# Fitting an antibody to a DUF2584 protein

A histidine sits in a loop near the end of our target, a DUF2584 family protein from Cyanophyceae. The starting antibody Fv surrounds it with heavy-chain side chains, while the light chain holds the stretch just before it.

Target: MGMPCEVNSILKLKRSQGFPDHLKVGVKHQTSKEGYRIIPIDVPIALVDEDWVAHADIVIRKLTWENNKTTMEFEIKRIYSHPLSVK

Starting antibody: VH: QVQLVQSGAEVKKPGASVKVSCKAFGYTSLNYSIHWVRQAPGQGLEWVGWILIKTGETRYAQKFQGRVTMTRDTSISTAYMELSRLRSDDTAVYYCARVEVTRRSIKASWGQGTMVTVSS VL: DIQMTQSPSSVSASVGDRVTIACQASQYITNQLNWYQQRPGKAPQLLIYAASTLQSGVPSRFSGSGSGTDFTLTINSLQPEDFATYYCQQDYALPTTFGGGTKLEIK

Structure prediction before any mutation:
């Protein structure tokens, strides 16, 4: 069995974890979350806030696993006209 | 049933500001947005922006960015739209609409509209 | 911004007729297309969301179809209360945008 990993199908960020203040298509961001995580790359996934509201499609371009953290580089691809509760 | 009641008609001079209110009546959660949509006389619908009631987060159409401010006061179930530096082409009926979106449905209720006339 | 083009801009029809209104998006919007009815002097009302799903309380004579860029609203057996202006709206991408409207008039 390999190292422990969490599997995610969305990117959920708290404000403290760097949820973007202003969403703009084409803008790239970098964030880190604790633990090693498996998240889809090069396909659209939802960017979700701490209240479980989805705001945009993003594409993760790079994952880095180091020091029990997952660092993600992602690009905003489409901003939803209305945010969507995903609970 | 949710009802939205808007403030009364306004007549303004160019350069002034207007603040329109939108009060919700009936059962409501905080999990909704208020959209503002305007309609110039004889014209179609134009989206101005929205505010999320729970968080106060806003999004504005680019043409209104810098001139519009949307706020809310959850204690009195009221949303506001303020439009500054008015000009004659801002003359329109301004509607608020309560929108609740889930994966399975959209619910929308509209206010009666507020006529804002900008003339010299 | 995504442009929404409605056709025709107006249509005259008789009670009992079948009317079809078209809406075209300037880019792919999945099925995220809504239809609104606005009677003279009244606020718009949501008829259809997600291209084909009728809002609660909307008569079954209304139907919507389409996906991608091309959408239609159909009214079967037109009634006197259906004389209004109809708008499509995409809610796929910010900013949400409306079509120019189709005015349905009695013949």
């Amino acid at each position: 069995m390999g190292m422990p990993c969490e599997v995610n199908s969305i990117l959920k960020l708290k404000r403290s974890q760097g949820f973007p203040d202003h969403l703009k298509v084409g803008v790239k961001h970098q964030t880190s979350k604790e633990g090693y995580r498996i998240i889809p790359i090069d396909v659209p996934i939802a960017l979700v806030d701490e209240d479980w509201v989805a705001h945009a499609d993003i594409v993760i371009r790079k994952l880095t696993w180091e020091n029990n953290k997952t660092t993600m580089e992602f690009e905003i691809k489409r901003i939803y006209s209305h945010p969507l509760s995903v609970k | 049933q949710v009802q939205l009641v808007q403030s009364g008609a306004e007549v303004k001079k160019p350069g002034a500001s207007v603040k329109v209110s939108c009060k919700a009546f009936g059962y409501t959660s905080l999990n909704y947005s208020i959209h503002w949509v305007r309609q110039a006389p004889g014209q179609g619908l134009e989206w101005v922006g929205w505010i999320l009631i729970k968080t106060g987060e806003t999004r504005y159409a680019q043409k209104f960015q810098g001139r519009v401010t949307m706020t809310r006061d959850t204690s009195i179930s009221t949303a506001y739209m303020e439009l500054s530096r008015l000009r004659s082409d801002d003359t329109a009926v301004y509607y608020c609409a309560r929108v609740e979106v889930t994966r399975r449905s959209i619910k929308a209720s509209w206010g009666q509209g507020t006529m804002v006339t900008v003339s010299s | 911004d995504i442009q929404m083009t409605q056709s025709p801009s107006s249509v005259s029809a008789s009670v009992g007729d079948r009317v079809t209104i078209a809406c075209q998006a300037s880019q792919y919007i999945t099925n995220q297309l809504n239809w609104y009815q606005q009677r003279p002097g009244k606020a718009p009302q949501l008829l259809i969301y997600a291209a084909s799903t009728l809002q609660s309380g909307v008569p079954s004579r209304f139907s919507g179809s389409g996906s991608g860029t091309d959408f239609t609203l159909t009214i079967n057996s037109l009634q006197p209360e259906d004389f209004a202006t109809y708008y499509c709206q995409q809610d796929y991408a910010l900013p949400t945008t409306f079509g120019g409207g189709t005015k349905l008039e009695i013949k």

All structures and outcomes here are computed, not measured. Numbering is sequential along each chain, and residues without a chain label belong to the target. Each step mutates the running best, initially the starting antibody, and is compared with it.

## Step 1: heavy-chain T55Y + R103Y + light-chain A93F

If these mutations are made, binding is likely to be poorer. Beforehand, heavy-chain R103 hydrogen-bonds to the V86 backbone, light-chain A93 rests against R78, and heavy-chain T55 has no stable partner. The variant cannot be placed reliably, leaving the cause unclear.

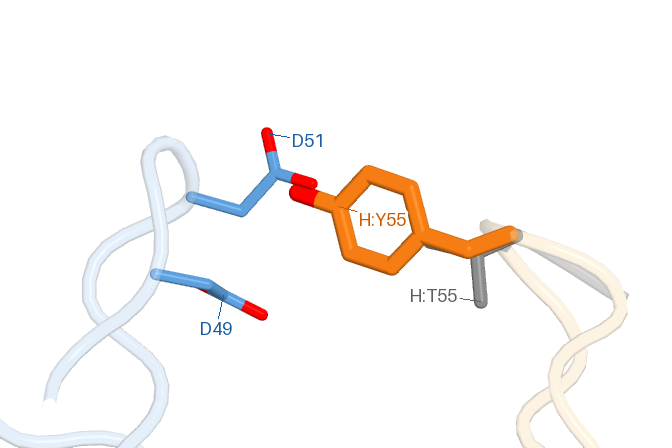
Heavy-chain T55Y overlaid on the earlier pose near D49 and D51, with the old side chain gray, the new orange and target residues blue. Here and below, any dashes link polar atoms that lie close in one sampled model; some don't hold up in repeat predictions, and the text doesn't count them.

## Step 2: heavy-chain V101I + light-chain L94H + T96N

This variant is predicted to associate far less readily than the running best. Originally, heavy-chain V101 meets H82, light-chain L94 lies against I79 and S81, and light-chain T96 grazes S81. With no trustworthy new pose, the loss goes unexplained.

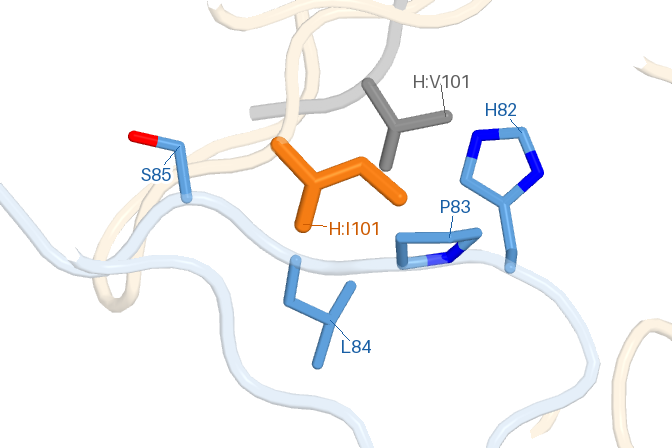
Heavy-chain V101I beside target residues H82 to S85.

## Step 3: light-chain D91A

Predicted binding after this CDR-L3 mutation is reduced. The backbone hydrogen bond to S81 survives, but the pose shifts: the alanine meets M3, and heavy-chain V101 leaves H82 for G2.

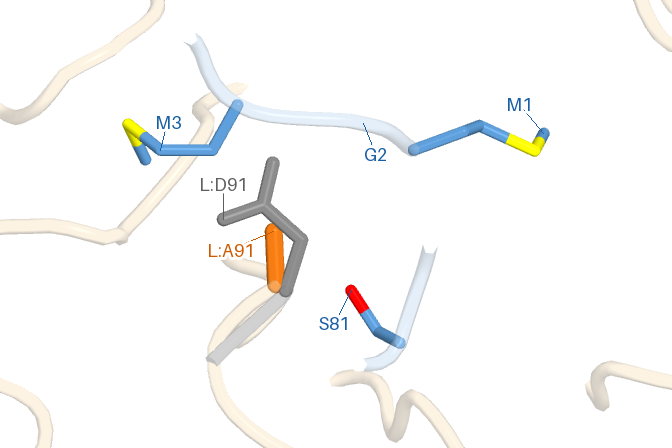
Light-chain D91A near M1, G2, M3 and S81, with the old binder overlaid on the new pose.

## Step 4: heavy-chain R103Y

This variant and the running best are expected to bind about equally. Tyrosine gives up arginine's hydrogen bond to V86 and finds no lasting replacement, suggesting that bond is dispensable. Arginine stays.

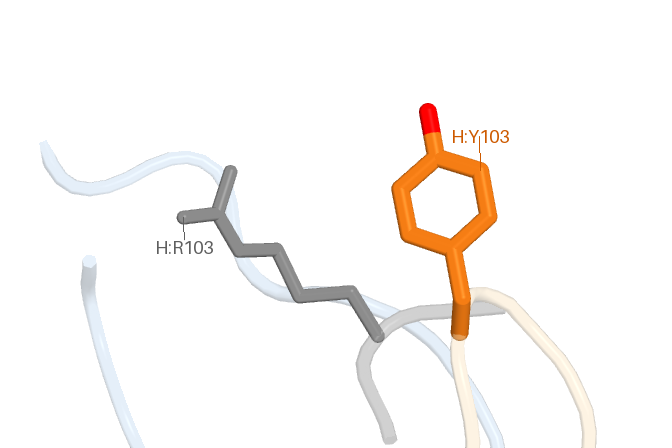
Heavy-chain R103Y, with the old binder overlaid on the new pose and no target residue close enough to draw.

## Step 5: light-chain A93E

Here modelled binding is essentially unaffected. Glutamate leans on R78 as alanine does, forming no salt bridge despite the opposite charges. The starting antibody remains the running best.

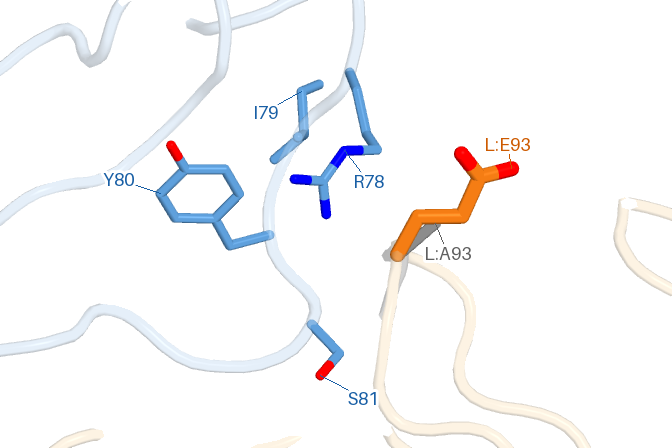
Light-chain A93E beside target residues R78 to S81.

## Step 6: heavy-chain I106F

This CDR-H3 mutation is predicted to benefit binding and is carried forward. Isoleucine makes no consistent contact, whereas phenylalanine just reaches H82. The larger ring may help enclose the histidine, though the contact is slight.

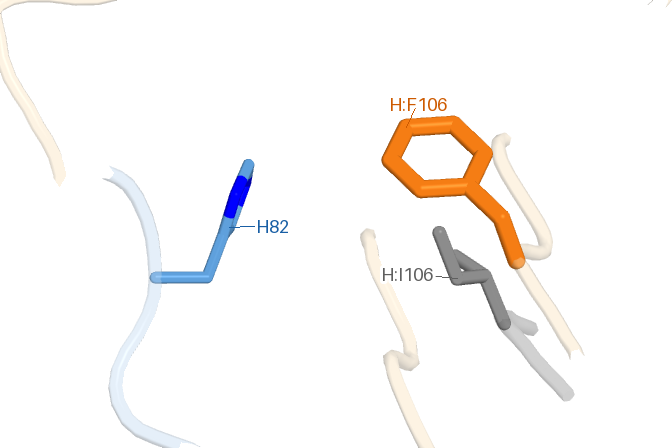
Heavy-chain I106F beside H82.

## Step 7: light-chain D91A

If this mutation is made on the new running best, binding is likely to be poorer. Both residues hydrogen-bond to S81 through their backbone, so the contacts offer no explanation.

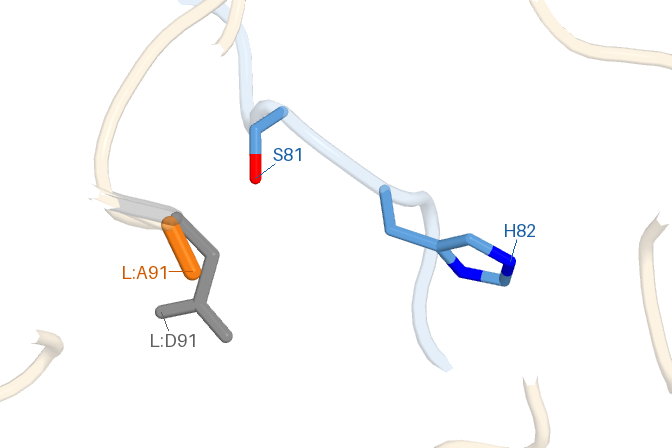
Light-chain D91A beside S81 and H82.

## Step 8: heavy-chain L52W + R59F + light-chain L94H

The variant is predicted to associate about as readily as the running best, which stays. In a shifted pose, heavy-chain W52 reaches V53 and H55 as well as P83, while heavy-chain F59 loses arginine's faint contacts. Light-chain H94 gains a backbone hydrogen bond to S81 as light-chain D91 loses one. Gains and losses may cancel.

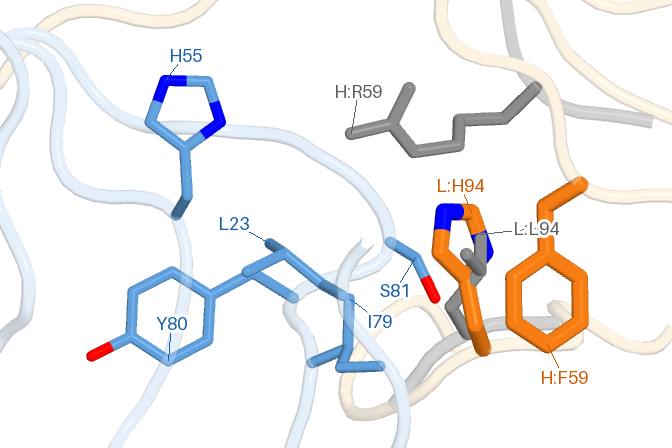
Light-chain L94H and heavy-chain R59F among L23, H55 and I79 to S81.

## Step 9: heavy-chain H35T

Computed binding after this CDR-H1 mutation is improved, and it is kept. Histidine contacts and hydrogen-bonds to H82, which threonine only brushes. However, heavy-chain W50 now meets H82, and heavy-chain V101 touches L84 and pairs backbones with S85. The smaller residue may let the target loop settle differently in this setting.

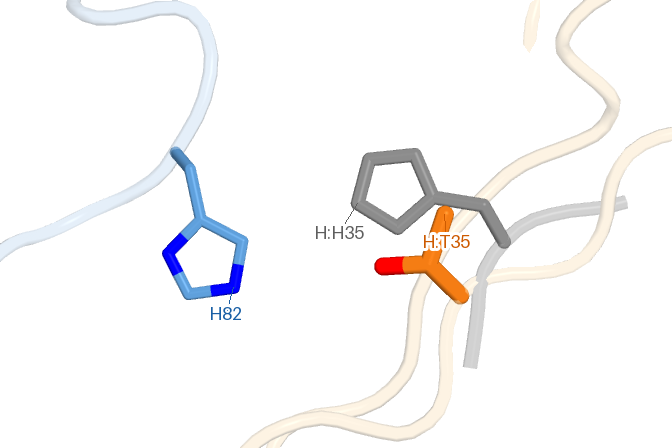
Heavy-chain H35T beside H82.

## Step 10: light-chain D91A

Against the running best, this variant is expected to bind about the same. The backbone bond to S81 persists, while light-chain Y92 loses a hydrogen bond to R78 at little apparent cost. The mutation is not kept.

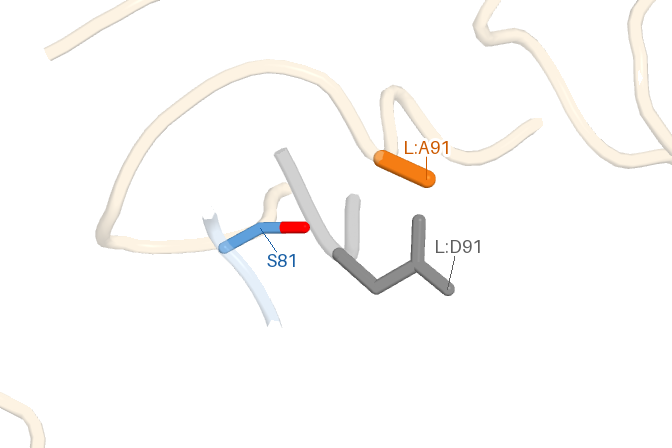
Light-chain D91A beside S81.

## Step 11: heavy-chain I53L + V101Y + light-chain A93D

Here modelled binding is greatly diminished. Heavy-chain position 53 still has no stable partner, heavy-chain Y101 retains valine's contacts, and light-chain D93 even adds a salt bridge to R78. These contacts do not account for the drop.

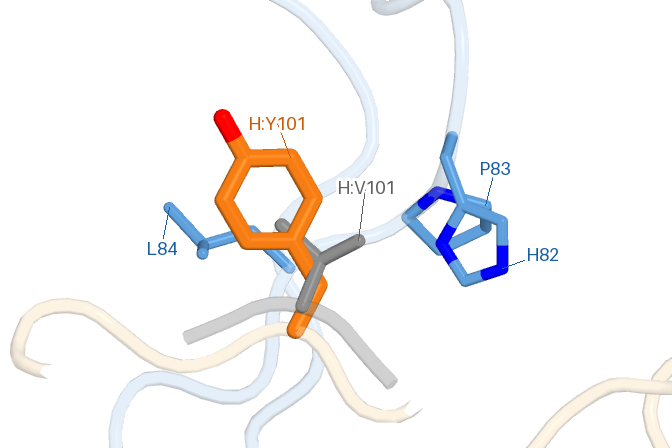
Heavy-chain V101Y beside H82, P83 and L84.

## Step 12: heavy-chain E57R + light-chain D91A + L94A

Together these mutations are predicted to benefit binding, and all are carried forward. In CDR-H2, glutamate only skims H55, but arginine forms salt bridges with D49 and E50 and lies against F19 and the like-charged R15. Both light-chain alanines keep their backbone bonds, although position 94 loses its packing against S81. Matching the acidic patch plausibly helps, but the arginine is not tested alone.

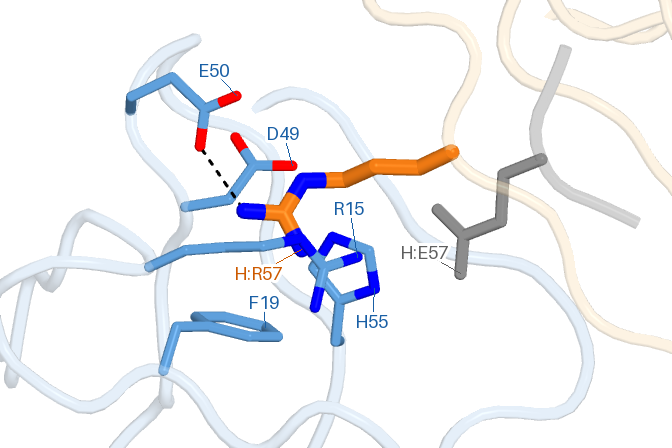
Heavy-chain E57R among R15, F19, D49, E50 and H55.

## Step 13: heavy-chain R57I + light-chain A91G + A94L

If these mutations are made, binding is likely to be poorer. Light-chain G91 keeps its backbone bond and light-chain L94 regains S81, but the uncharged isoleucine merely grazes D49 and H55. The lost salt bridges are a plausible cause.

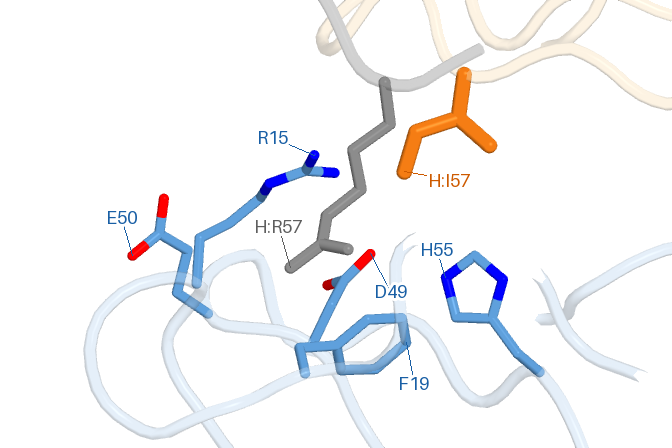
Heavy-chain R57I among R15, F19, D49, E50 and H55.

## Step 14: heavy-chain R59W + light-chain A93I + A94S

This variant is predicted to associate far less readily. The light-chain replacements preserve contact with R78 and I79. Tryptophan, however, loses arginine's hydrogen bond to the Y80 backbone, and heavy-chain R57 loses its salt bridges, suggesting a disturbed CDR-H2.

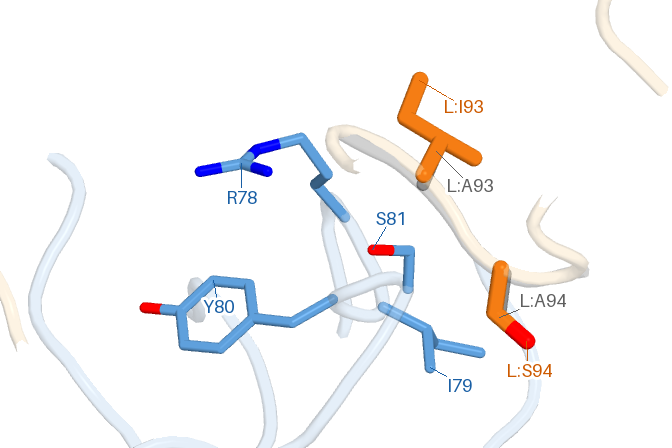
Light-chain A93I + A94S beside target residues R78 to S81.

## Step 15: heavy-chain S33D + T102S + light-chain A94L

Predicted binding after these mutations is reduced. Heavy-chain D33 loses serine's hydrogen bond to H82, heavy-chain position 102 stays marginal, and light-chain L94 recovers S81. Other residues gain contact with H82, but CDR-H2 loosens around D51 and F19, which may outweigh those gains.

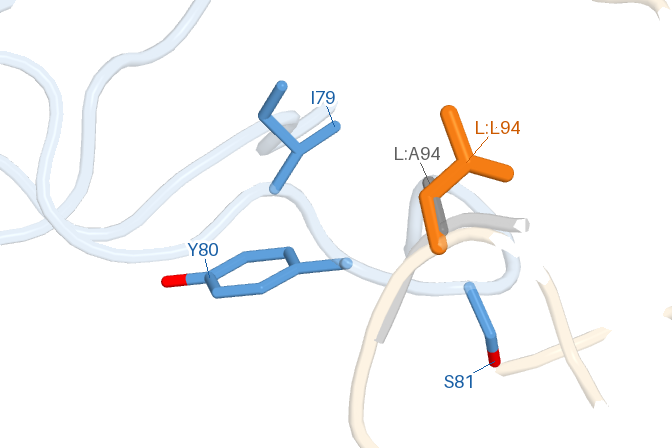
Light-chain A94L beside I79, Y80 and S81.

## Step 16: heavy-chain T35H + T55S + light-chain Q90N

The variant is expected to bind tighter than the running best, and replaces it. Restored heavy-chain H35 presses against H82 as heavy-chain S33 and W50 withdraw from it. Heavy-chain S55 eases off D51, and light-chain N90 brushes H82 as well as S81. Meanwhile, heavy-chain L52 gains V53, and heavy-chain R59 reaches I79 and the L23 backbone. The benefit may come from this wider rearrangement.

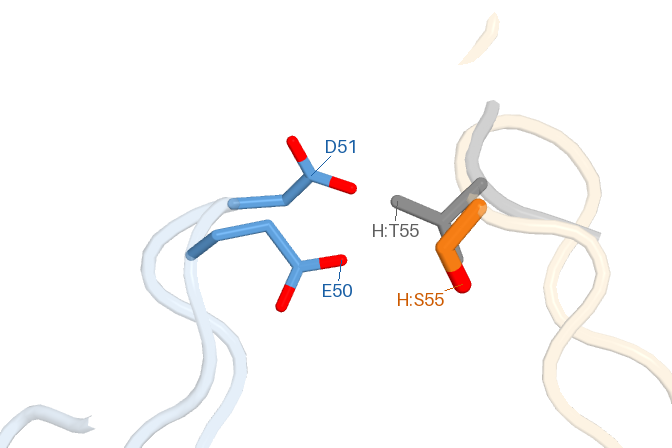
Heavy-chain T55S beside E50 and D51.

## Step 17: heavy-chain K54G + R59I + light-chain Y92L

Here modelled binding is sharply diminished. Light-chain L92 still holds R78 and S81, but glycine nearly abandons D51, and isoleucine cannot make arginine's hydrogen bond to L23. Heavy-chain R57 also loses some packing. Removing long, positive side chains near an acidic surface may be responsible.

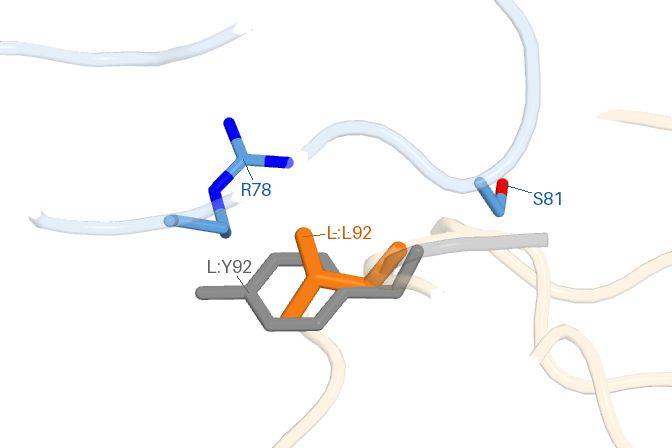
Light-chain Y92L beside R78 and S81.

## Step 18: light-chain A91G

This mutation is predicted to be roughly neutral for binding, so alanine stays. The hydrogen bond to S81 uses the backbone and survives removal of the methyl group.

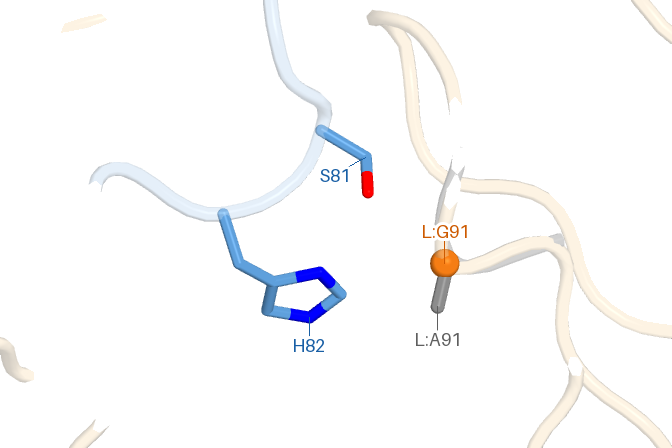
Light-chain A91G beside S81 and H82.

## What this target wants

The overall best is the step 16 design, predicted to bind far better than the start, with a confidently modelled interface. It carries heavy-chain T55S + E57R + I106F and light-chain Q90N + D91A + L94A.

Final antibody: VH: QVQLVQSGAEVKKPGASVKVSCKAFGYTSLNYSIHWVRQAPGQGLEWVGWILIKSGRTRYAQKFQGRVTMTRDTSISTAYMELSRLRSDDTAVYYCARVEVTRRSFKASWGQGTMVTVSS VL: DIQMTQSPSSVSASVGDRVTIACQASQYITNQLNWYQQRPGKAPQLLIYAASTLQSGVPSRFSGSGSGTDFTLTINSLQPEDFATYYCQNAYAAPTTFGGGTKLEIK

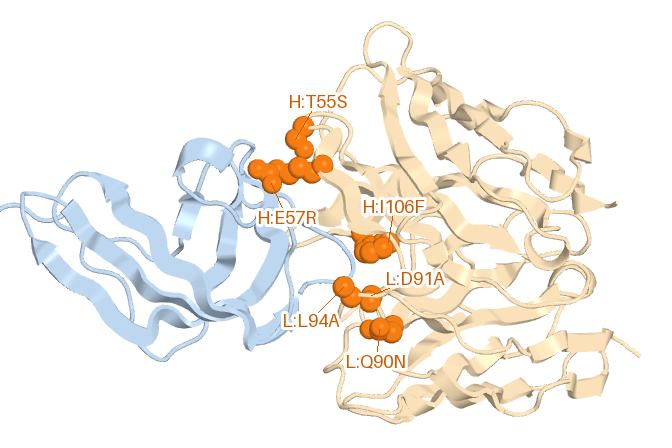
The final complex, with the target pale blue, the binder pale orange and side chains that differ from the start as orange spheres.

The predictions favor enclosing H82 with the rings of heavy-chain H35 and F106, alongside light-chain T96. Heavy-chain position 35 seems to depend on context, since threonine and histidine each feature in an improvement. Further along the loop, heavy-chain W50 covers P83, and compact heavy-chain V101 meets L84 and the S85 backbone.

At the acidic patch from D49 to D51, they favor long, positive side chains: heavy-chain R57 and K54, with heavy-chain R59 hydrogen-bonding to L23. That evidence comes from combined mutations.

Along R78 to S81, light-chain positions 91 to 94 rely largely on backbone hydrogen bonds. Alanines suffice around light-chain Y92 in the final design, although light-chain D91A alone is unfavorable in earlier settings.

The predictions give no reason to pair R78 with an acid at light-chain position 93. They also caution against enlarging heavy-chain V101 or stripping positive charge from CDR-H2 once it engages the acidic patch, since the combinations that do so all fare worse.